The target is a thiol:disulfide interchange protein from Gammaproteobacteria.

Target sequence: MMKLMKTLATGLFLGLVSTAASAVPMNFVEGTHYFPTTEKLATPDDNKIEVVEMFSYTCPHCFKLEPEVDAWKKTLPENVHFVKVPAIFRDSWLELAKVYYAAEAMGNLDKIHSKLFNAIHVEKRRLTSEDQLLDFVAEQGIDREEFKKTMNSFSVKAKVKKALVMSQTSGITGVPSFIVNGAYRTDASTAGGVPELFNVVNFLIEKSSEK

Starting nanobody, numbered sequentially along the chain: EVQLVESGGGVVQPGGSLRLSCAASGFTLSDYNIYWYRQAAGIERELIASILLSRYEYYVDSVKGRFTISRDNSENTMYLQMNSLRAEDTGLYYCARAPPPDPDSWFSGGGLYDYWGQGTLVTVSS

Predicted starting complex, target first:
């Protein structure tokens, strides 16, 4: 198993490595570190635990959290399905949700996602209208008119409607927030900080694995 | 100053009707996302209805078809019409406003909702 590294660590520190790996406390309290969702939300695959991050491109905390989410999602077991859902609490967030799902539908999300966050928070661009967003998309080498058509497509409208309903029904009070298996919600403030956020989310994944 | 004031609660028989008011002052109601919550004794507030972006109405399954949001923009007031009331509808009813997001705020149980009313009590009893 880890015999080559284990042989070196066995000589000096093998037991310490094993002990350190098992030391994470998982004692979180409903009503303190997490809450139930307002409605039990449907999940697309009964064989997987869905974890949703509700976010907005205009949210500075969402922007700052991106590297932590990227690192954390690599640690997820294969029975966990992680997705991001744009929250819709303002008209400008509705337009941004259309951009998110159009980029996803066209296979351009890797080109758009981080760059849109950077455009808003680092470059301080005002991206509040369809024209401003389409100009931004075109700068990324994506066909402006094809993207506009996709933003207004039936499939994108359906996903935007689901995001709006999730914004209304999950009980989240802001972004970024995490919804685990359609049943639990938490955020960094509720969890006690960003490191605790992921500890709480991991706890809720384990809790949701127990039938 | 921003205020939300609920009124119209009272005692009503099962099957009866009641109309709650949420009067807003210090802001234009239609510029914000507005939510109705209720709280039965000993449990958390639960969302029962909302109107987002001045147009997207939502109702939880337990009240859908029985409760209806409406607005009078000239009075800066939102209403919750409650029909076919049941004993389980008993509780304290609140309206709440979602702010424009403060980019630096973290949620502490209410970061999205910056103003709540005091609540109005609805009792459904035989």
């Amino acid at each position: 198993m880890m015999k080559l590294m284990k042989t070196l660590a066995t000589g000096l520190f093998l037991g310490l490595v094993s002990t350190a790996a098992s030391a994470v406390p998982m004692n979180f309290v409903e009503g303190t570190h997490y809450f139930p969702t307002t409605e039990k939300l449907a999940t697309p695959d009964d064989n997987k635990i869905e974890v949703v991050e509700m976010f907005s491109y205009t949210c500075p905390h969402c922007f700052k959290l991106e590297p932590e989410v990227d690192a954390w999602k690599k640690t997820l077991p294969e029975n966990v399905h992680f997705v991001k859902v744009p929250a819709i609490f303002r008209d400008s967030w509705l337009e941004l949700a259309k951009v998110y799902y159009a980029a996803e539908a066209m296979g351009n999300l890797d080109k758009i996602h981080s760059k849109l966050f950077n455009a808003i928070h680092v470059e301080k661009r005002r991206l509040t209208s369809e024209d401003q967003l389409l100009d931004f998309v075109a700068e990324q080498g994506i066909d402006r008119e094809e993207f506009k058509k996709t933003m207004n497509s039936f499939s994108v409208k359906a996903k935007v409607k689901k995001a709006l309903v999730m914004s209304q029904t999950s009980g989240i009070t802001g972004v970024p927030s995490f919804i685990v298996n359609g049943a639990y919600r938490t955020d960094a403030s509720t969890a006690g900080g960003v490191p605790e956020l992921f500890n709480v989310v991991n706890f809720l994944i384990e809790k949701s694995s127990e039938k | 100053e921003v205020q939300l004031v609920e009124s119209g609660g009272g005692v009503v028989q099962p099957g009866g009707s009641l109309r709650l008011s949420c009067a807003a002052s210090g802001f234009t109601l239609s510029d914000y996302n507005i939510y109705w919550y209720r709280q039965a004794a000993g449990i958390e507030r639960e969302l029962i209805a909302s109107i987002l972006l001045s147009r997207y109405e939502y109702y939880v399954d337990s009240v859908k078809g029985r409760f209806t949001i409406s607005r009078d923009n000239s009075e800066n007031t939102m209403y919750l019409q409650m029909n076919s009331l049941r004993a389980e509808d008993t509780g304290l009813y609140y309206c709440a406003r979602a702010p424009p997001p403060d980019p630096d705020s973290w949620f502490s149980g209410g970061g999205l909702y910056d103003y709540w009313g005091q609540g109005t009590l609805v009792t459904v009893s035989s």

Every structure and outcome here comes from comparing computed predictions, and none has been measured.

## Y56K in CDR2

The binder's Tyr56 rests against the target's Leu164, and its backbone hydrogen-bonds to Gln168. Does Y56K weaken the interaction?

Yes, predicted binding is far weaker, and the starting design remains the current lead. The candidate has no reliable pose, possibly because a charged lysine is a poor substitute for a ring beside nonpolar Leu164.

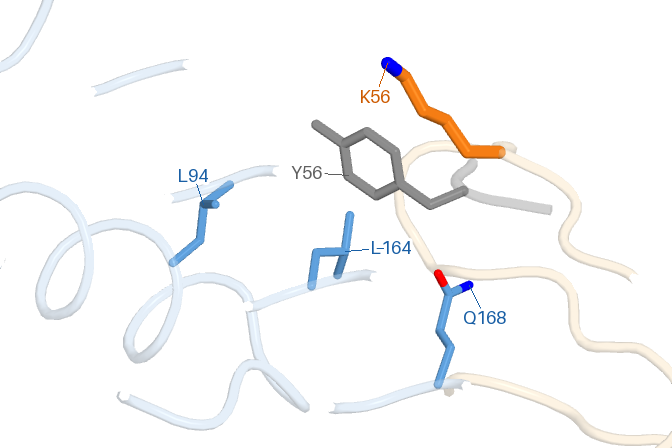
Y56K, with the old side chain in gray, the new one in orange, and the target's Leu94, Leu164 and Gln168 in blue. In every panel, a dashed line is a polar contact in that particular model; the text counts only contacts that most of the models share.

## F107H in CDR3

The binder's Phe107 only grazes the target's Ser189. Which way does binding move with F107H?

It stays about flat in the prediction, so Phe107 is kept. His107 finds no consistent partner. Elsewhere, the binder's Pro103 gains contact with the target's Arg90, while its Tyr58 loses contact with Gln168, and these shifts may offset each other.

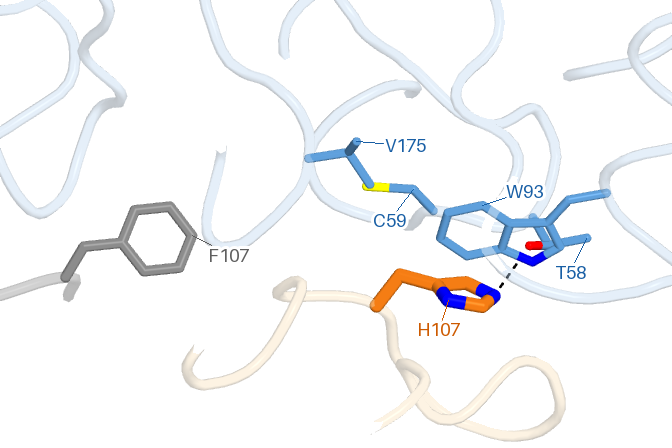
F107H with the target's Thr58, Cys59, Trp93 and Val175.

## L52F/W106Y across two loops

In CDR2, the binder's Leu52 touches the target's Phe89 and Gln168. In CDR3, Trp106 lies against the target's His61, Pro176 and Ala188, and hydrogen-bonds to that histidine. Is L52F/W106Y favourable or unfavourable?

The prediction is strongly favourable, and this candidate becomes the current lead. Phe52 keeps the leucine's partners and adds the target's Leu164 and Ser167, while Tyr106 retains only the packing against His61. A broader nonpolar side chain at 52 plausibly fills its site better, but the changes arrive together, so neither can take the credit alone.

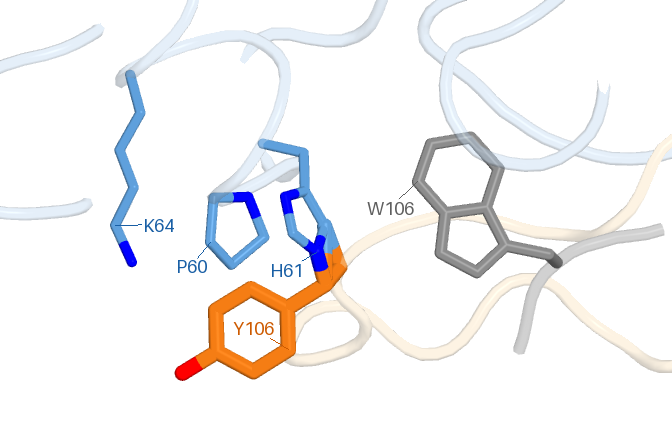
W106Y with the target's Pro60, His61 and Lys64.

## L53Y in CDR2

In the current lead, Leu53 sits against the target's Arg90 and Leu94. Would L53Y bind better or worse?

Much worse, according to the prediction, so Leu53 stays. With no dependable pose the reason is a guess, but a long ring with a polar tip may not fit where leucine does.

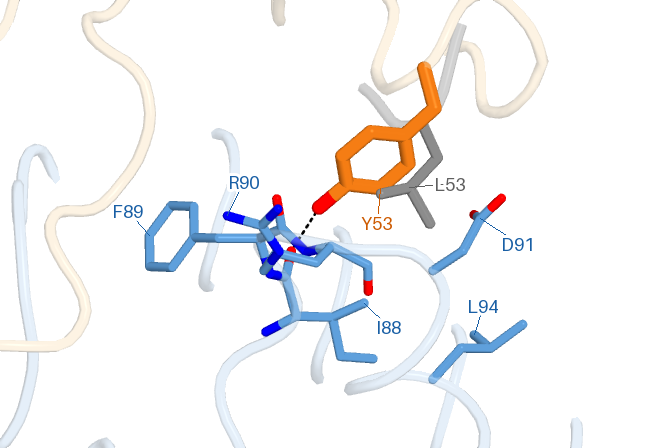
L53Y with the target's Phe89, Arg90, Asp91 and Leu94.

## F52E in CDR2

The binder's Phe52 nestles among the target's Phe89, Leu164, Ser167 and Gln168. How would you describe the impact of F52E?

Most likely very negative: computed binding drops sharply, and the change is discarded. The candidate cannot be placed with confidence. Glutamate probably sacrifices the ring's packing while pushing a charge against oily Phe89 and Leu164.

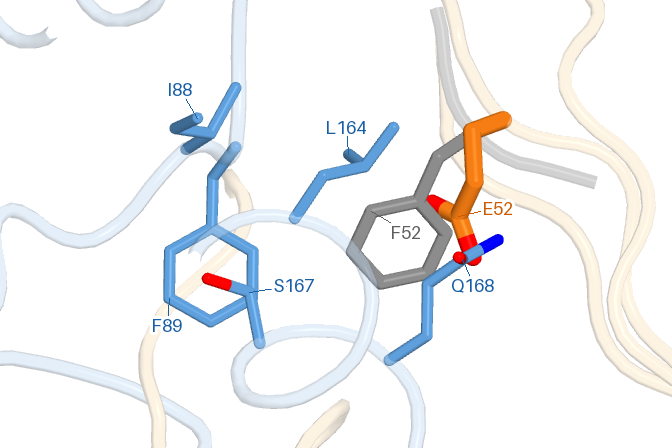
F52E with the target's Phe89, Leu164, Ser167 and Gln168.

## Y56N/G110L across two loops

The binder's Tyr56, in CDR2, contacts the target's Leu164 and Gln168, while the backbone of Gly110, in CDR3, hydrogen-bonds to the target's Arg185. True or false: Y56N/G110L binds about as well as the current lead?

False. It is predicted to bind far worse, and neither change is kept. No convincing pose emerges. Asparagine may be too small and polar to cover Leu164, or leucine may restrict a backbone shape that glycine allows; this pair cannot separate the two.

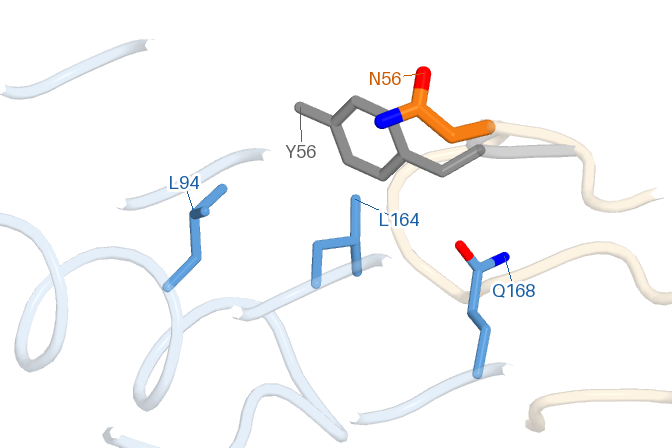
Y56N with the target's Leu94, Leu164 and Gln168.

## N33R in CDR1

The binder's Asn33 hydrogen-bonds to the backbone of the target's Phe89. Does N33R weaken the interaction?

No, modelled binding is essentially unaffected, and the current lead stands. The pose does shift, with Arg33 hydrogen-bonding to the target's Gln168 and the binder's Tyr35 to that residue's backbone. The binder's Phe52 trades Phe89 and Ser167 for Val165 and Thr169, and its Leu53 leaves Leu94. The gains and losses seem to balance.

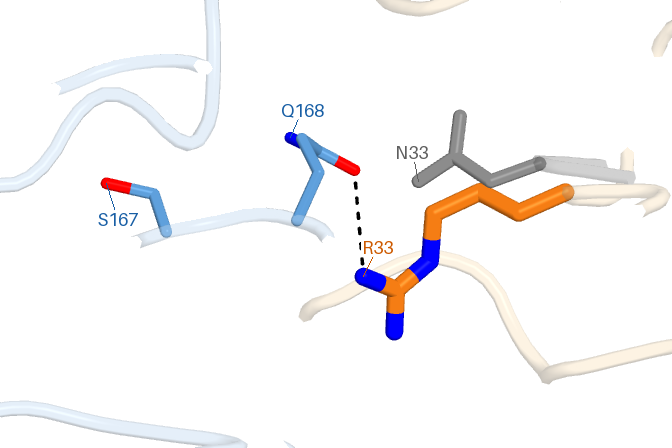
N33R with the target's Ser167 and Gln168.

## F52Y in CDR2

F52Y adds a hydroxyl to the binder ring that touches the target's Phe89, Leu164, Ser167 and Gln168. In which direction does binding move?

Downward in the prediction, so Phe52 stays. Tyr52 hydrogen-bonds to the backbone of the target's Ile88 but loses Phe89. The binder's Leu47 gains contacts with Glu39, and its Leu53 swaps Leu94 for Phe89. Meanwhile, hydrogen bonds from the binder's Asn33 and Pro101 to the target's Phe89 and Arg90, respectively, disappear. Accommodating the hydroxyl appears to cost more than its new bond repays.

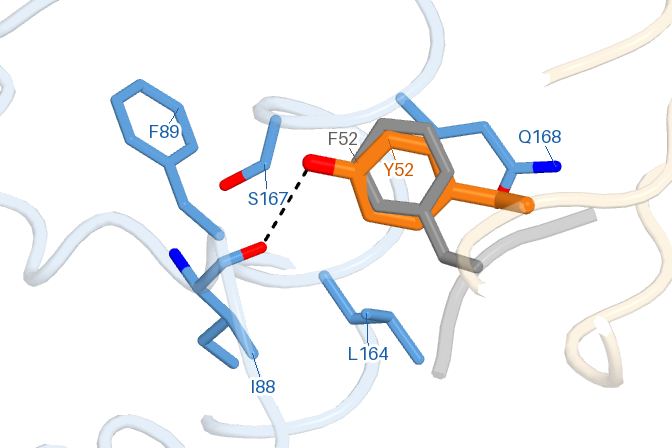
F52Y with the target's Ile88, Phe89, Leu164, Ser167 and Gln168.

## G111A in CDR3

The binder's Gly111 makes only glancing contact with the target's Thr173. Is G111A favourable or unfavourable?

Neither; it is predicted to be neutral and is not carried forward. Ala111 brushes Thr173 just as lightly, suggesting that the added methyl group has room but nothing to grip.

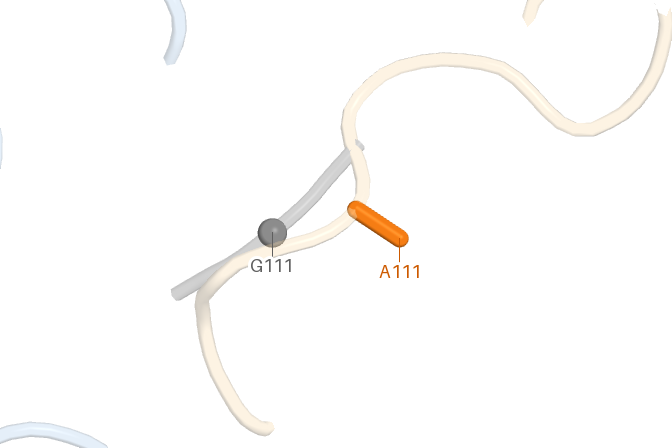
G111A, with no target residue near enough to draw.

## F52K/Y56N in CDR2

The binder's Phe52 and Tyr56 both contact the target's Leu164 and Gln168, and Phe52 also reaches Phe89 and Ser167. Would F52K/Y56N bind better or worse than the current lead?

It is expected to bind far worse, so both rings remain. There is no trustworthy pose to inspect. Stripping the aromatic cover from Leu164 is a likely cause, consistent with F52E and Y56K, although each change's share is unknown.

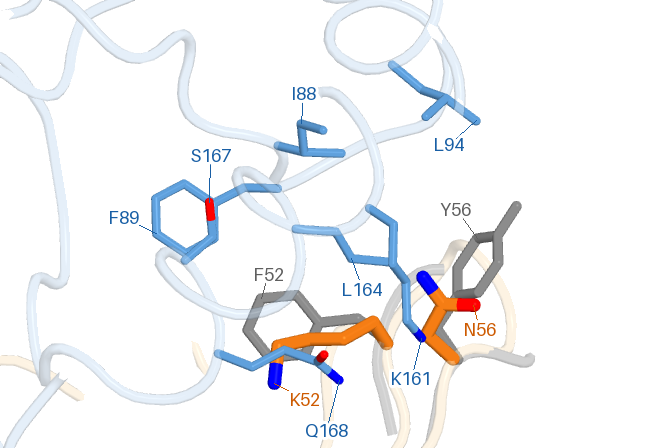
F52K/Y56N with target residues including Phe89, Lys161, Leu164 and Gln168.

## L53I/G109L across two loops

The binder's Leu53, in CDR2, leans on the target's Arg90 and Leu94. Gly109, in CDR3, skims the target's Asp187, Ser189 and Thr190. What impact would you expect from L53I/G109L?

The predicted impact is strongly negative, and the pair is dropped. The binder's placement becomes uncertain. Isoleucine branches closer to the backbone and may fit poorly, or Leu109 may crowd its loop, but neither effect is isolated.

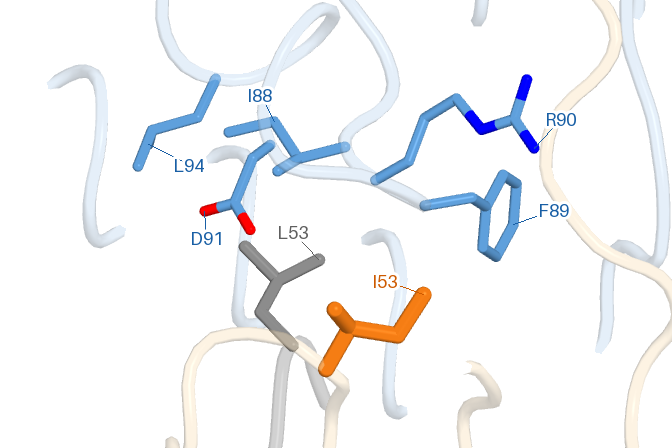
L53I with the target's Phe89, Arg90, Asp91 and Leu94.

## P103Y in CDR3

The binder's Pro103 lightly brushes the target's Thr58, Cys59, Pro60 and Arg90. True or false: P103Y leaves binding about the same?

False; modelled binding is worse, and proline stays. Tyr103 makes no lasting contact with the target. Proline's rigid ring may help shape the loop, a role that its sparse contacts would not reveal.

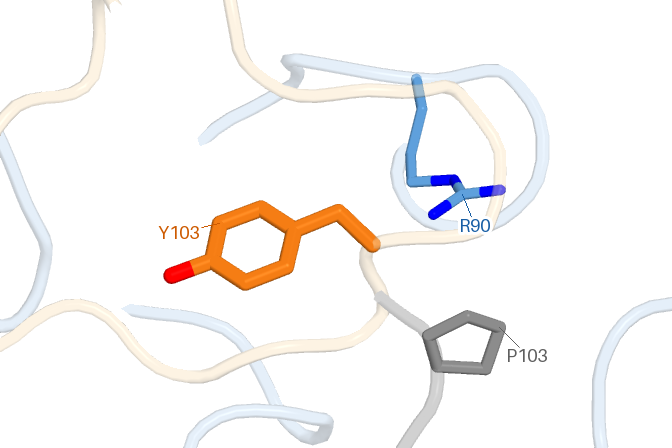
P103Y with the target's Arg90.

## S105G in CDR3

The binder's Ser105 is just within reach of the target's His61. Does S105G weaken the interaction?

No, the predicted interaction tightens, and this candidate becomes the current lead. Gly105 itself only skims the target's Thr58, Cys59, Pro60 and Trp93. However, the binder's Phe107 now presses against the target's Phe89 and Trp93 and forms a backbone-to-backbone hydrogen bond with Val175. Glycine's flexibility probably lets the loop seat this nearby ring.

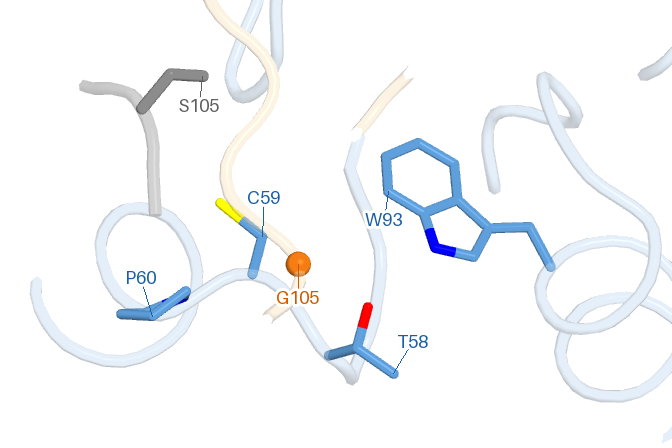
S105G with the target's Thr58, Cys59, Pro60 and Trp93.

## L53G/Y106W across two loops

The binder's Leu53 still meets the target's Arg90 and Leu94 from CDR2, while Tyr106 rests on the target's Pro60 and His61 from CDR3. Where does L53G/Y106W take binding?

Steeply downward in the prediction, so the current lead is unchanged. No pose is well supported. Glycine removes the packing side chain at 53, and tryptophan may be too bulky for the loop as it now sits. Either or both could be responsible.

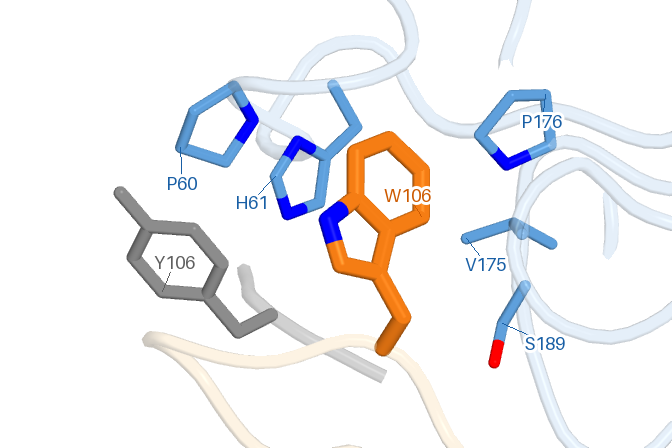
Y106W with the target's Pro60, His61, Val175, Pro176 and Ser189.

## Y35R in CDR1

The binder's Tyr35 has only marginal contact with the target's Phe89 and Gln168. Is Y35R favourable or unfavourable?

It is predicted to be highly unfavourable, and Tyr35 is kept. The candidate lacks a reliable pose, and such light contacts do not explain so large a loss. The ring may support neighbouring binder residues, or a charge may be unwelcome near Phe89.

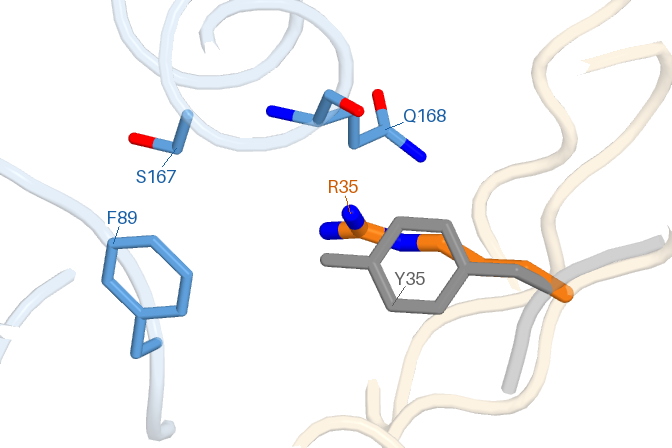
Y35R with the target's Phe89, Ser167 and Gln168.

## What this target wants

The best design overall carries L52F/S105G/W106Y. It has a confidently modelled interface and is predicted to bind far better than the start.

Final sequence: EVQLVESGGGVVQPGGSLRLSCAASGFTLSDYNIYWYRQAAGIERELIASIFLSRYEYYVDSVKGRFTISRDNSENTMYLQMNSLRAEDTGLYYCARAPPPDPDGYFSGGGLYDYWGQGTLVTVSS

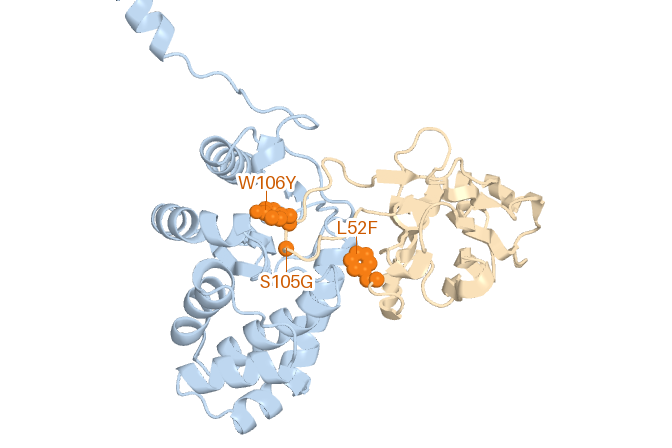
The final complex, with the target in pale blue, the binder in pale orange and the side chains that differ from the start as orange spheres.

The predictions favour a CDR2 that covers the target's Phe89, Leu94, Leu164 and Gln168 with nonpolar and aromatic side chains: phenylalanine at 52, leucine at 53 and tyrosine at 56. Around that core, the binder's Tyr58 lies along the target's Val165, Gln168 and Thr169, and its Arg55 forms a salt bridge with Asp91, though no candidate tests either position.

In CDR3, they favour proline at 103 and glycine at 105, which appears to let Phe107 settle against the target's Phe89, Trp93 and Val175. The loop's backbone adds hydrogen bonds to the target's Arg90, Thr173 and Val175. The binder's Tyr106 covers Pro60 and His61, although its own contribution is unresolved.

The predictions argue against glutamate or even an added hydroxyl at binder position 52, tyrosine at 53 or 103, lysine at 56 and arginine at 35. Leucine at 109 or 110 is also suspect, though seen only alongside other changes. Overall, they favour snug nonpolar packing and a loop free to seat it, and no candidate that adds a charge improves predicted binding.